# Side-chain replacements in a minibinder against an archaeal SRPBCC family protein

An arginine stands out at this site on an archaeal SRPBCC family protein. It sits on a helix beside a run of hydrophobic residues, offering the binder a positive charge, a long side chain to rest against and a backbone hydrogen bond.

Target sequence: MKLTRWAGEAAHPHLDGAPTQAAFVPFTVEASRTVPHPLAEVWAVLDGFSDVGGWSSSIHRSWAEDASPTGGIGAQRGCELMPGRTVFEEIVAYEPRASMQIDVYRSIGLPITSMTSVYRVEAEGPNSTRVSGHASLELNLPPVLLKALQTRLDAKLSERIEQAFADLETEVLRRATSA

Starting binder, 69 residues in three helices: NEVYEFLLYMYTPEELIELLEDAYRKLEAMERRADAAAEGDTEEARAARREFAEAKRSFRDLLRMVRAL

Predicted structure:
């Protein structure tokens, strides 16, 4: 059974609500947060790519993949979300102190067929930074199941990104007070 | 079961029971709308009914697993 795209596709003349060969619509979520710290400090946490498990409450542990760059395009990390459940991620677009796009290229024990995330930072002042994120996620679930779960999964994914930004702020503060 | 493990990563068991029960009600509503919109007993209508039946079985299986925790 294939994933059924969200109702945002062009109107289908087929049965409304029926599970058909409709095009997939990935889960898409957005979040943003103003962090009361300089852009360079906020960016430094994001730019420590393999260290994400050290600050994100959603990640049990993380590491740099062998033979990958330590940062910028091509940097690869493993993120164990829970024991035995891992995603492997790569930076595929990168603008220093501005943005990065991160794609999942492999998963273990999770029904993820694709995931891409774009994170941006913008200064709002010398000690104020807007961090924002956009993520798209496709899951290997039966299409009717996905459609029934759509709103609850979208909400939960949004909560997860918002929590990641809260964790980011906490880590920026921790580094600032430890310096 | 990857689906089961993913949902338990995202939700507590209590949240997951609530989510699955809500999703099952949505499935039943979608099935009713599809049946009402069908123009006779076509192959498309029969295929849709089979997919709803499979989805409902999947939901019941997931609920059983979560409730056993």
């Amino acid at each position: 059974m294939k994933l059924t795209r969200w109702a945002g596709e062009a109107a289908h003349p087929h049965l409304d609500g029926a599970p058909t060969q409709a095009a997939f619509v990935p889960f898409t979520v957005e979040a943003s947060r103003t962090v009361p710290h300089p852009l360079a400090e906020v960016w430094a946490v994001l730019d420590g790519f393999s260290d994400v498990g050290g600050w994100s409450s959603s990640i049990h542990r993380s590491w740099a993949e062998d033979a990958s760059p330590t940062g910028g395009i091509g940097a690869q990390r493993g993120c164990e979300l829970m024991p035995g459940r891992t995603v492997f991620e790569e930076i595929v677009a990168y603008e220093p102190r501005a943005s990065m796009q991160i794609d999942v290229y492999r998963s273990i024990g999770l029904p993820i067929t694709s995931m891409t995330s774009v994170y941006r930072v913008e200064a709002e002042g010398p000690n104020s930074t807007r961090v924002s994120g956009h993520a798209s996620l496709e899951l290997n679930l039966p299409p009717v199941l996905l459609k029934a779960l759509q709103t609850r999964l979208d909400a939960k994914l949004s909560e997860r990104i918002e929590q990641a930004f809260a964790d980011l702020e906490t880590e920026v503060l921790r580094r600032a007070t430890s310096a | 079961n990857e689906v089961y493990e993913f949902l338990l990563y995202m939700y507590t068991p209590e949240e997951l029971i609530e989510l699955l029960e809500d999703a099952y009600r949505k499935l039943e509503a979608m099935e009713r709308r599809a049946d009402a919109a069908a123009e006779g007993d076509t192959e498309e209508a029969r295929a849709a009914r089979r997919e709803f039946a499979e989805a409902k079985r999947s939901f019941r299986d997931l609920l059983r697993m979560v409730r056993a925790l």

All structures and binding effects here are computed rather than measured, so they may be mistaken. Each replacement is made in the best design so far and compared with it.

## 1. Leucine 62 to glutamate

Binder Leu62, in helix 3, only grazes target Leu145. With glutamate, the design is predicted to bind worse. No reliable pose emerges, possibly because a charge sits poorly beside this hydrophobic surface.

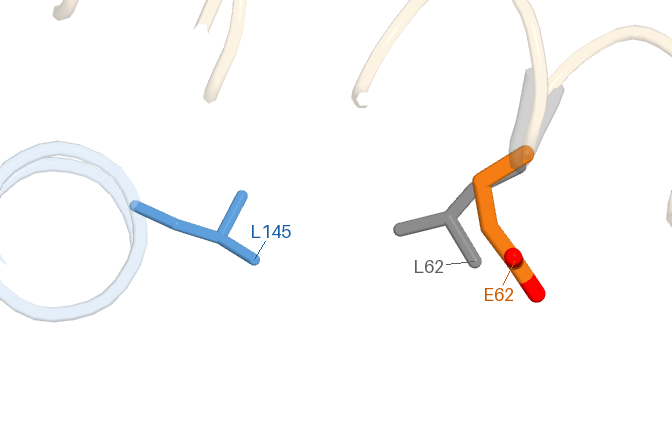
Leucine 62 (gray) to glutamate (orange), overlaid on the earlier pose, with target Leu145 (blue). Each close-up shows one of several predicted models, with close polar atoms joined by dashes; the discussion ignores those that don't recur across predictions.

## 2. Glutamate 2 to proline

Binder Glu2 begins helix 1 against target Gly109, Leu110 and Pro111. Predicted binding is about unchanged, so glutamate stays. The pose shifts, but proline still touches Leu110 and Pro111, suggesting that the charge matters little.

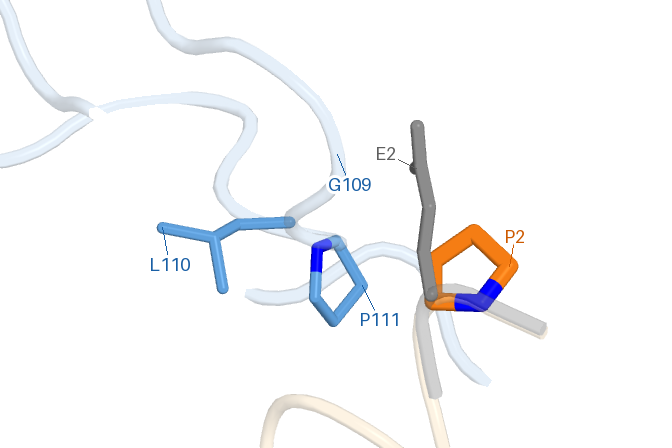
Glutamate 2 to proline, with target Gly109, Leu110 and Pro111.

## 3. Leucine 7 to lysine

Binder Leu7, in helix 1, has no consistent target contact. The predicted effect of lysine is strongly negative, and the binder cannot be placed confidently. Contacts don't explain this, though leucine may support the binder's own fold.

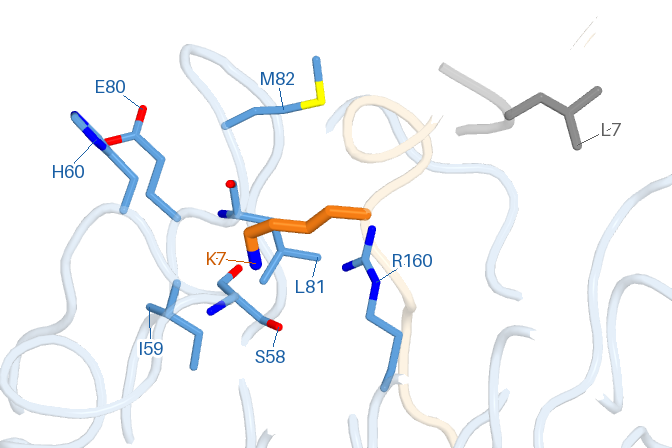
Leucine 7 to lysine, overlaid on the earlier pose, with target Leu81, Met82 and Arg160.

## 4. Alanine 37 to arginine

Binder Ala37, in helix 2, makes no lasting contact with the target. The replacement is predicted to be neutral and is not kept. Arginine forms a salt bridge with target Asp16, perhaps too exposed to water to add much.

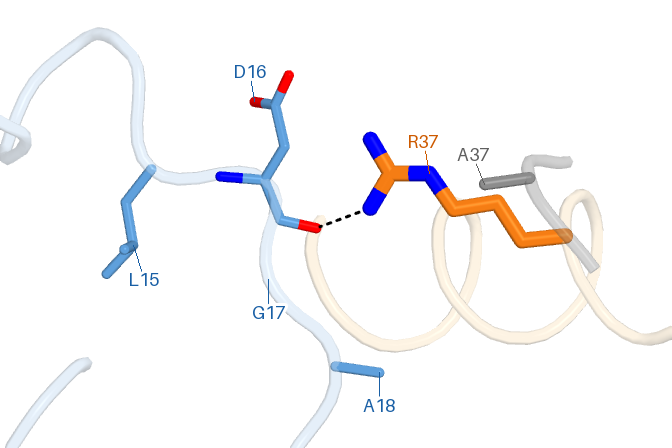
Alanine 37 to arginine, with target Leu15 through Ala18.

## 5. Tyrosine 11 to leucine

From a binder loop, Tyr11 hydrogen-bonds to the backbone of target Arg152 and rests on Leu153 and Lys156. The leucine design is predicted to bind worse. Its pose is uncertain, plausibly because leucine lacks both the ring and the hydroxyl.

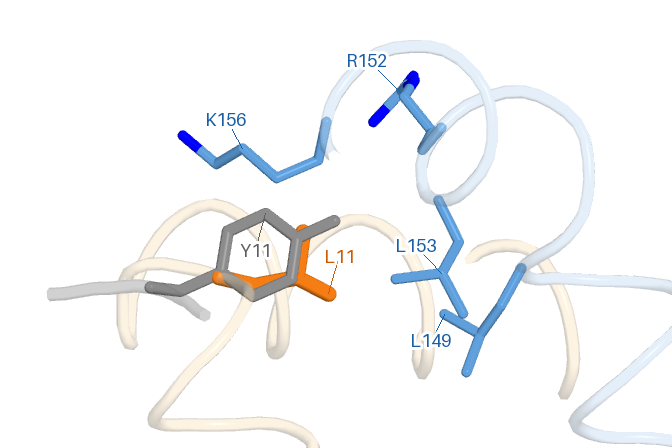
Tyrosine 11 to leucine, with target Leu149, Arg152, Leu153 and Lys156.

## 6. Alanine 23 to methionine

Binder Ala23, in helix 2, lies against target Ala148 and Leu149. Methionine has a negative predicted effect. No dependable pose results, and the longer side chain may simply lack room.

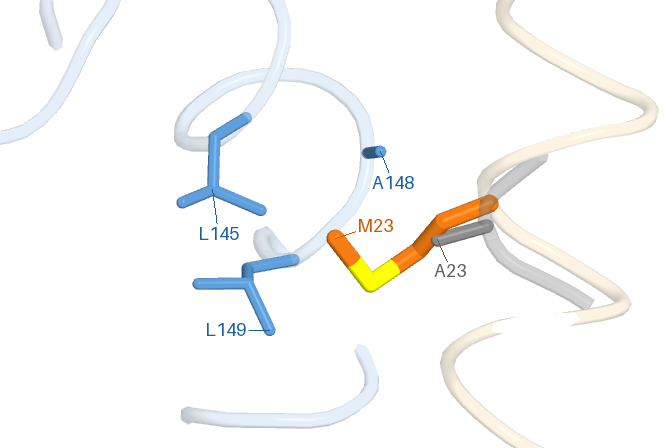
Alanine 23 to methionine, with target Leu145, Ala148 and Leu149.

## 7. Tyrosine 11 to arginine

This replacement also removes binder Tyr11, which contacts target Arg152, Leu153 and Lys156. Binding is predicted to be far worse, with no settled pose. Like leucine, arginine gives up the aromatic ring, and repulsion from the target's Arg152 and Lys156 could add to the cost.

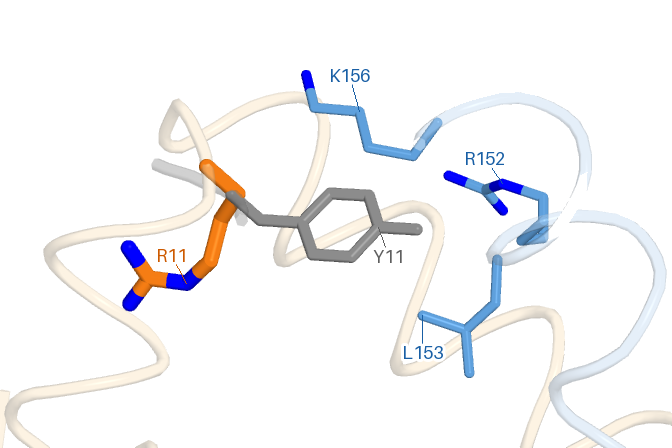
Tyrosine 11 to arginine, overlaid on the earlier pose, with target Arg152, Leu153 and Lys156.

## 8. Glutamate 2 to tryptophan

Binder Glu2 leans on the target loop from Gly109 to Pro111. With tryptophan, the predicted effect is negative and the placement becomes unreliable. Since proline is tolerated, bulk is a likelier cause than lost charge.

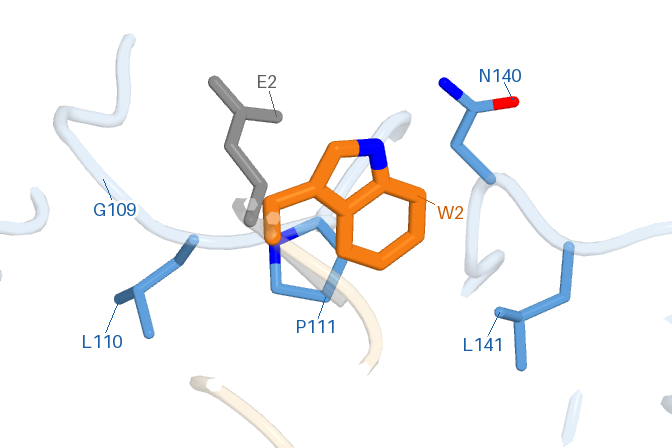
Glutamate 2 to tryptophan, with target Gly109 through Pro111, Asn140 and Leu141.

## 9. Phenylalanine 52 to aspartate

Binder Phe52, in helix 3, touches target Pro19. This design is predicted to bind worse. Aspartate finds no steady partner and the binder shifts, losing its Asp22 salt bridge to target Arg152 and its Met30 contact with target Lys147. The ring may help seat the helices.

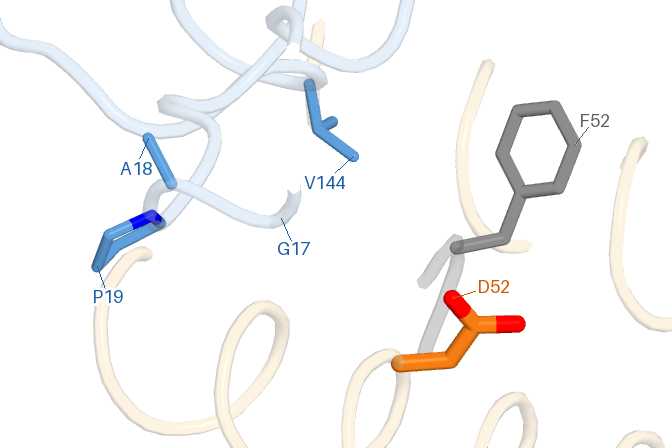
Phenylalanine 52 to aspartate, with target Pro19 and Val144.

## 10. Glutamate 18 to aspartate

Binder Glu18, in helix 2, just brushes target Arg152. The aspartate version is predicted to bind better and displaces the start as the best design so far. Asp18 forms a salt bridge with Arg152, while binder Phe59 gains contact with target Ala148 and Leu149. The shorter side chain probably positions the same charge more favorably.

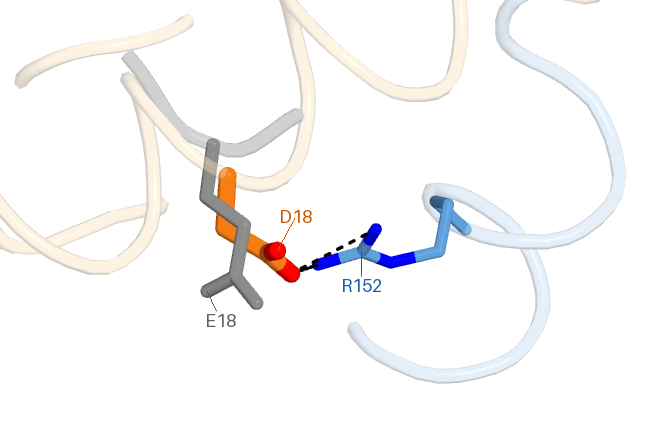
Glutamate 18 to aspartate, with target Arg152.

## 11. Serine 58 to isoleucine

Binder Ser58, in helix 3, hardly reaches target Leu145. The predicted effect is strongly positive, and Ile58 is carried forward with Asp18. Isoleucine covers target Pro142 and Leu145, likely burying hydrophobic surface that serine leaves open. Binder Glu51 also gains contact with target Pro143 and a hydrogen bond to the Val144 backbone, although binder Phe59 leaves target Ala148.

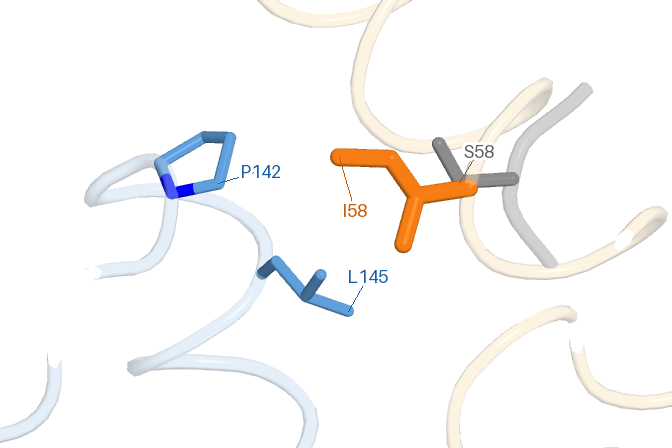
Serine 58 to isoleucine, with target Pro142 and Leu145.

## 12. Methionine 10 to aspartate

Binder Met10, in helix 1, lies across target Lys156, Leu157 and Arg160. The design is predicted to bind much worse. Aspartate forms a salt bridge with Arg160 and a backbone hydrogen bond to Lys156, but loses Leu157. Binder Tyr9 loses its backbone hydrogen bond to Arg160, and binder Glu15 its bridge to Lys156. The new pairing apparently cannot repay the lost packing and disturbed neighbors.

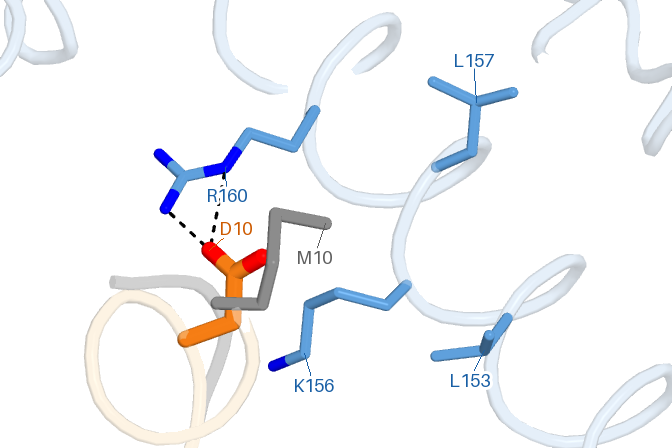
Methionine 10 to aspartate, with target Lys156, Leu157 and Arg160.

## 13. Glutamate 5 to leucine

Binder Glu5, in helix 1, rests against target Arg85. Leucine has a large negative predicted effect. It still touches Arg85, while binder Glu51 loses target Pro143. These small changes hardly explain the result, but lost charge attraction may contribute.

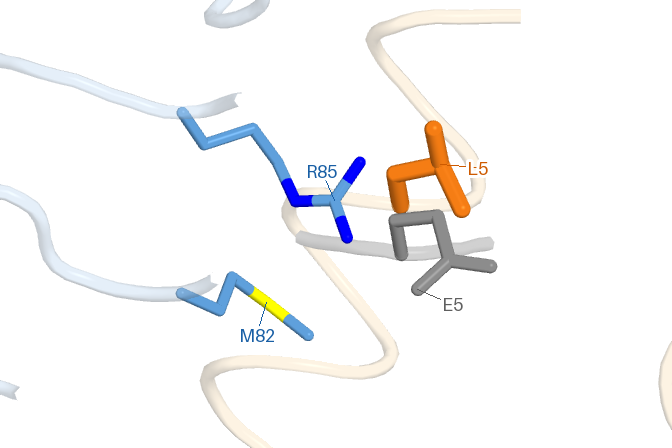
Glutamate 5 to leucine, with target Met82 and Arg85.

## 14. Aspartate 18 to leucine

Binder Asp18 holds a salt bridge with target Arg152. With leucine, predicted binding is far worse. Leucine scarcely meets the arginine, and binder Glu51 loses its hold on target Pro143 and Val144. Taken with the glutamate comparison, this suggests that both charge and geometry matter here.

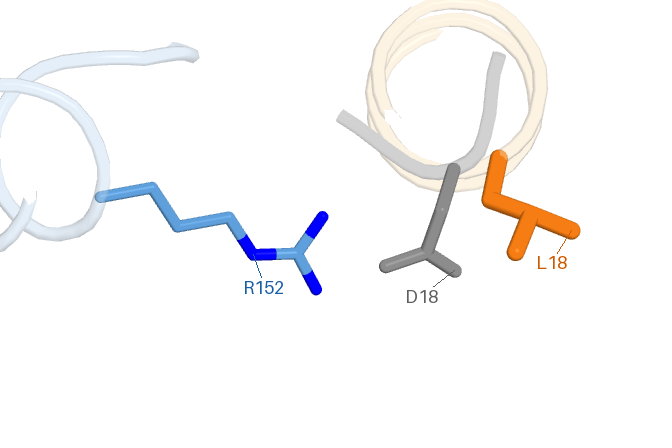
Aspartate 18 to leucine, with target Arg152.

## 15. Glutamate 51 to tyrosine

Binder Glu51, in helix 3, touches target Pro143 and Val144 and hydrogen-bonds to the latter's backbone. The predicted effect is negative. Tyrosine meets target Leu15 instead, and the pose shifts. A carboxylate probably suits the start of this target helix, where backbone NH groups need partners.

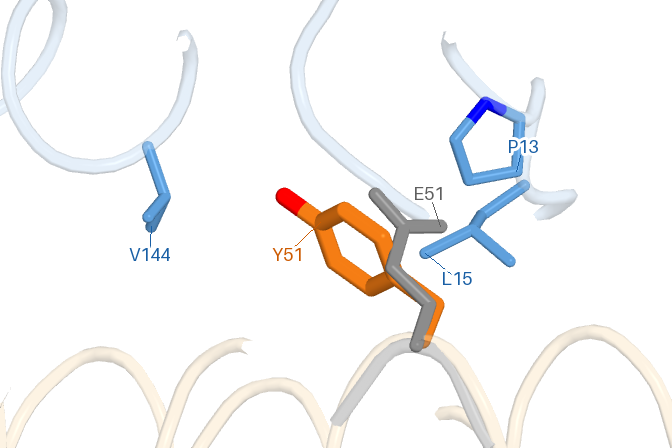
Glutamate 51 to tyrosine, the old binder overlaid on the new pose, with target Pro13, Leu15 and Val144.

## 16. Methionine 30 to arginine

Binder Met30, in helix 2, sits against target Val144 and Lys147. The arginine design is predicted to bind worse. In a shifted pose, it hydrogen-bonds to the backbone of target Ala18 but lies near Lys147. Repulsion and lost packing likely outweigh the new bond.

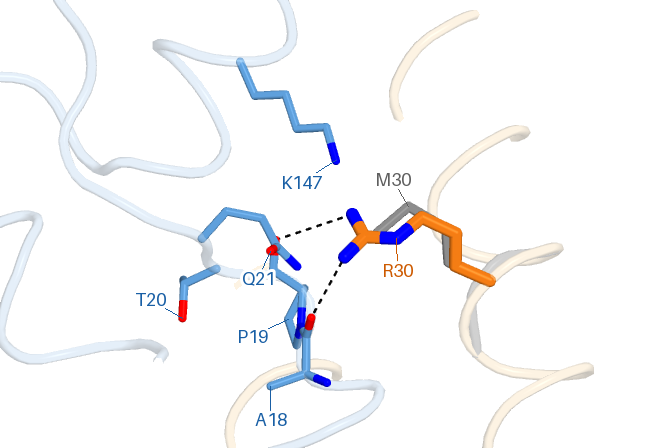
Methionine 30 to arginine, the old binder overlaid on the new pose, with target Ala18 and Lys147.

## 17. Phenylalanine 59 to valine

Binder Phe59, in helix 3, contacts target Leu145 and Leu149. Valine has a positive predicted effect and is kept. It touches only Leu145, which binder Ala55 now reaches too, while binder Asp22 and Ala23 lose some packing. The smaller side chain may let helix 3 settle more comfortably.

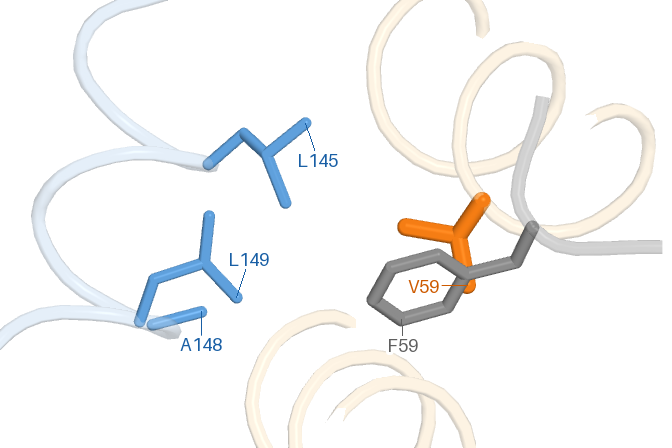
Phenylalanine 59 to valine, with target Leu145, Ala148 and Leu149.

## 18. Alanine 47 to tryptophan

Binder Ala47, in helix 3, has no regular target partner. The design is predicted to bind about equally well, so alanine stays. Tryptophan reaches target Leu15 and Pro19, and binder Glu54 meets target Pro142, but binder Glu51 lets go of target Val144. Gains and losses may cancel.

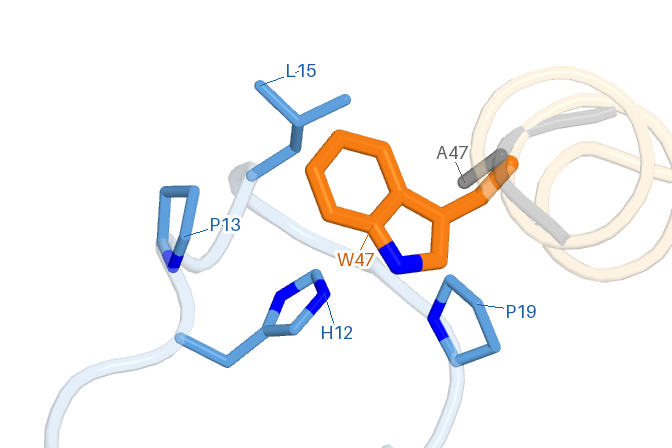
Alanine 47 to tryptophan, the old binder overlaid on the new pose, with target Leu15 and Pro19.

## What this target wants from a binder

The best design overall is design 17, which combines glutamate 18 to aspartate, serine 58 to isoleucine and phenylalanine 59 to valine. It is predicted to bind far better than the start, and its interface is modelled confidently.

Final sequence: NEVYEFLLYMYTPEELIDLLEDAYRKLEAMERRADAAAEGDTEEARAARREFAEAKRIVRDLLRMVRAL

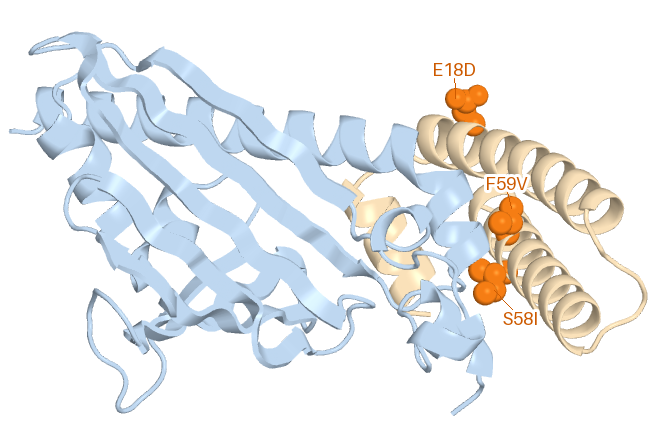
The final complex, with the target pale blue, the binder pale orange and the replaced side chains as orange spheres.

The predictions favor well-placed acids facing the target's basic residues: binder Asp18 and Asp22 at Arg152, Glu15 at Lys156, and Glu5 near Arg85. That region also calls for packing, supplied by binder Met10 and by hydrogen-bonding aromatic residues at Tyr11 and Tyr9, though Tyr9 itself is untested.

Around target Pro142 to Leu149, they favor moderately sized hydrophobic side chains such as binder Ile58, Val59 and Met30, supported by a small Ala23, the ring of Phe52 and a hydrogen-bond acceptor at Glu51.

They disfavor bulk at binder positions 2 and 23, positive charge at 11 and 30, and the charged replacements tried at hydrophobic positions 7, 10, 52 and 62. Extra contacts with the target's N-terminal stretch, from binder positions 37 or 47, bring no predicted gain.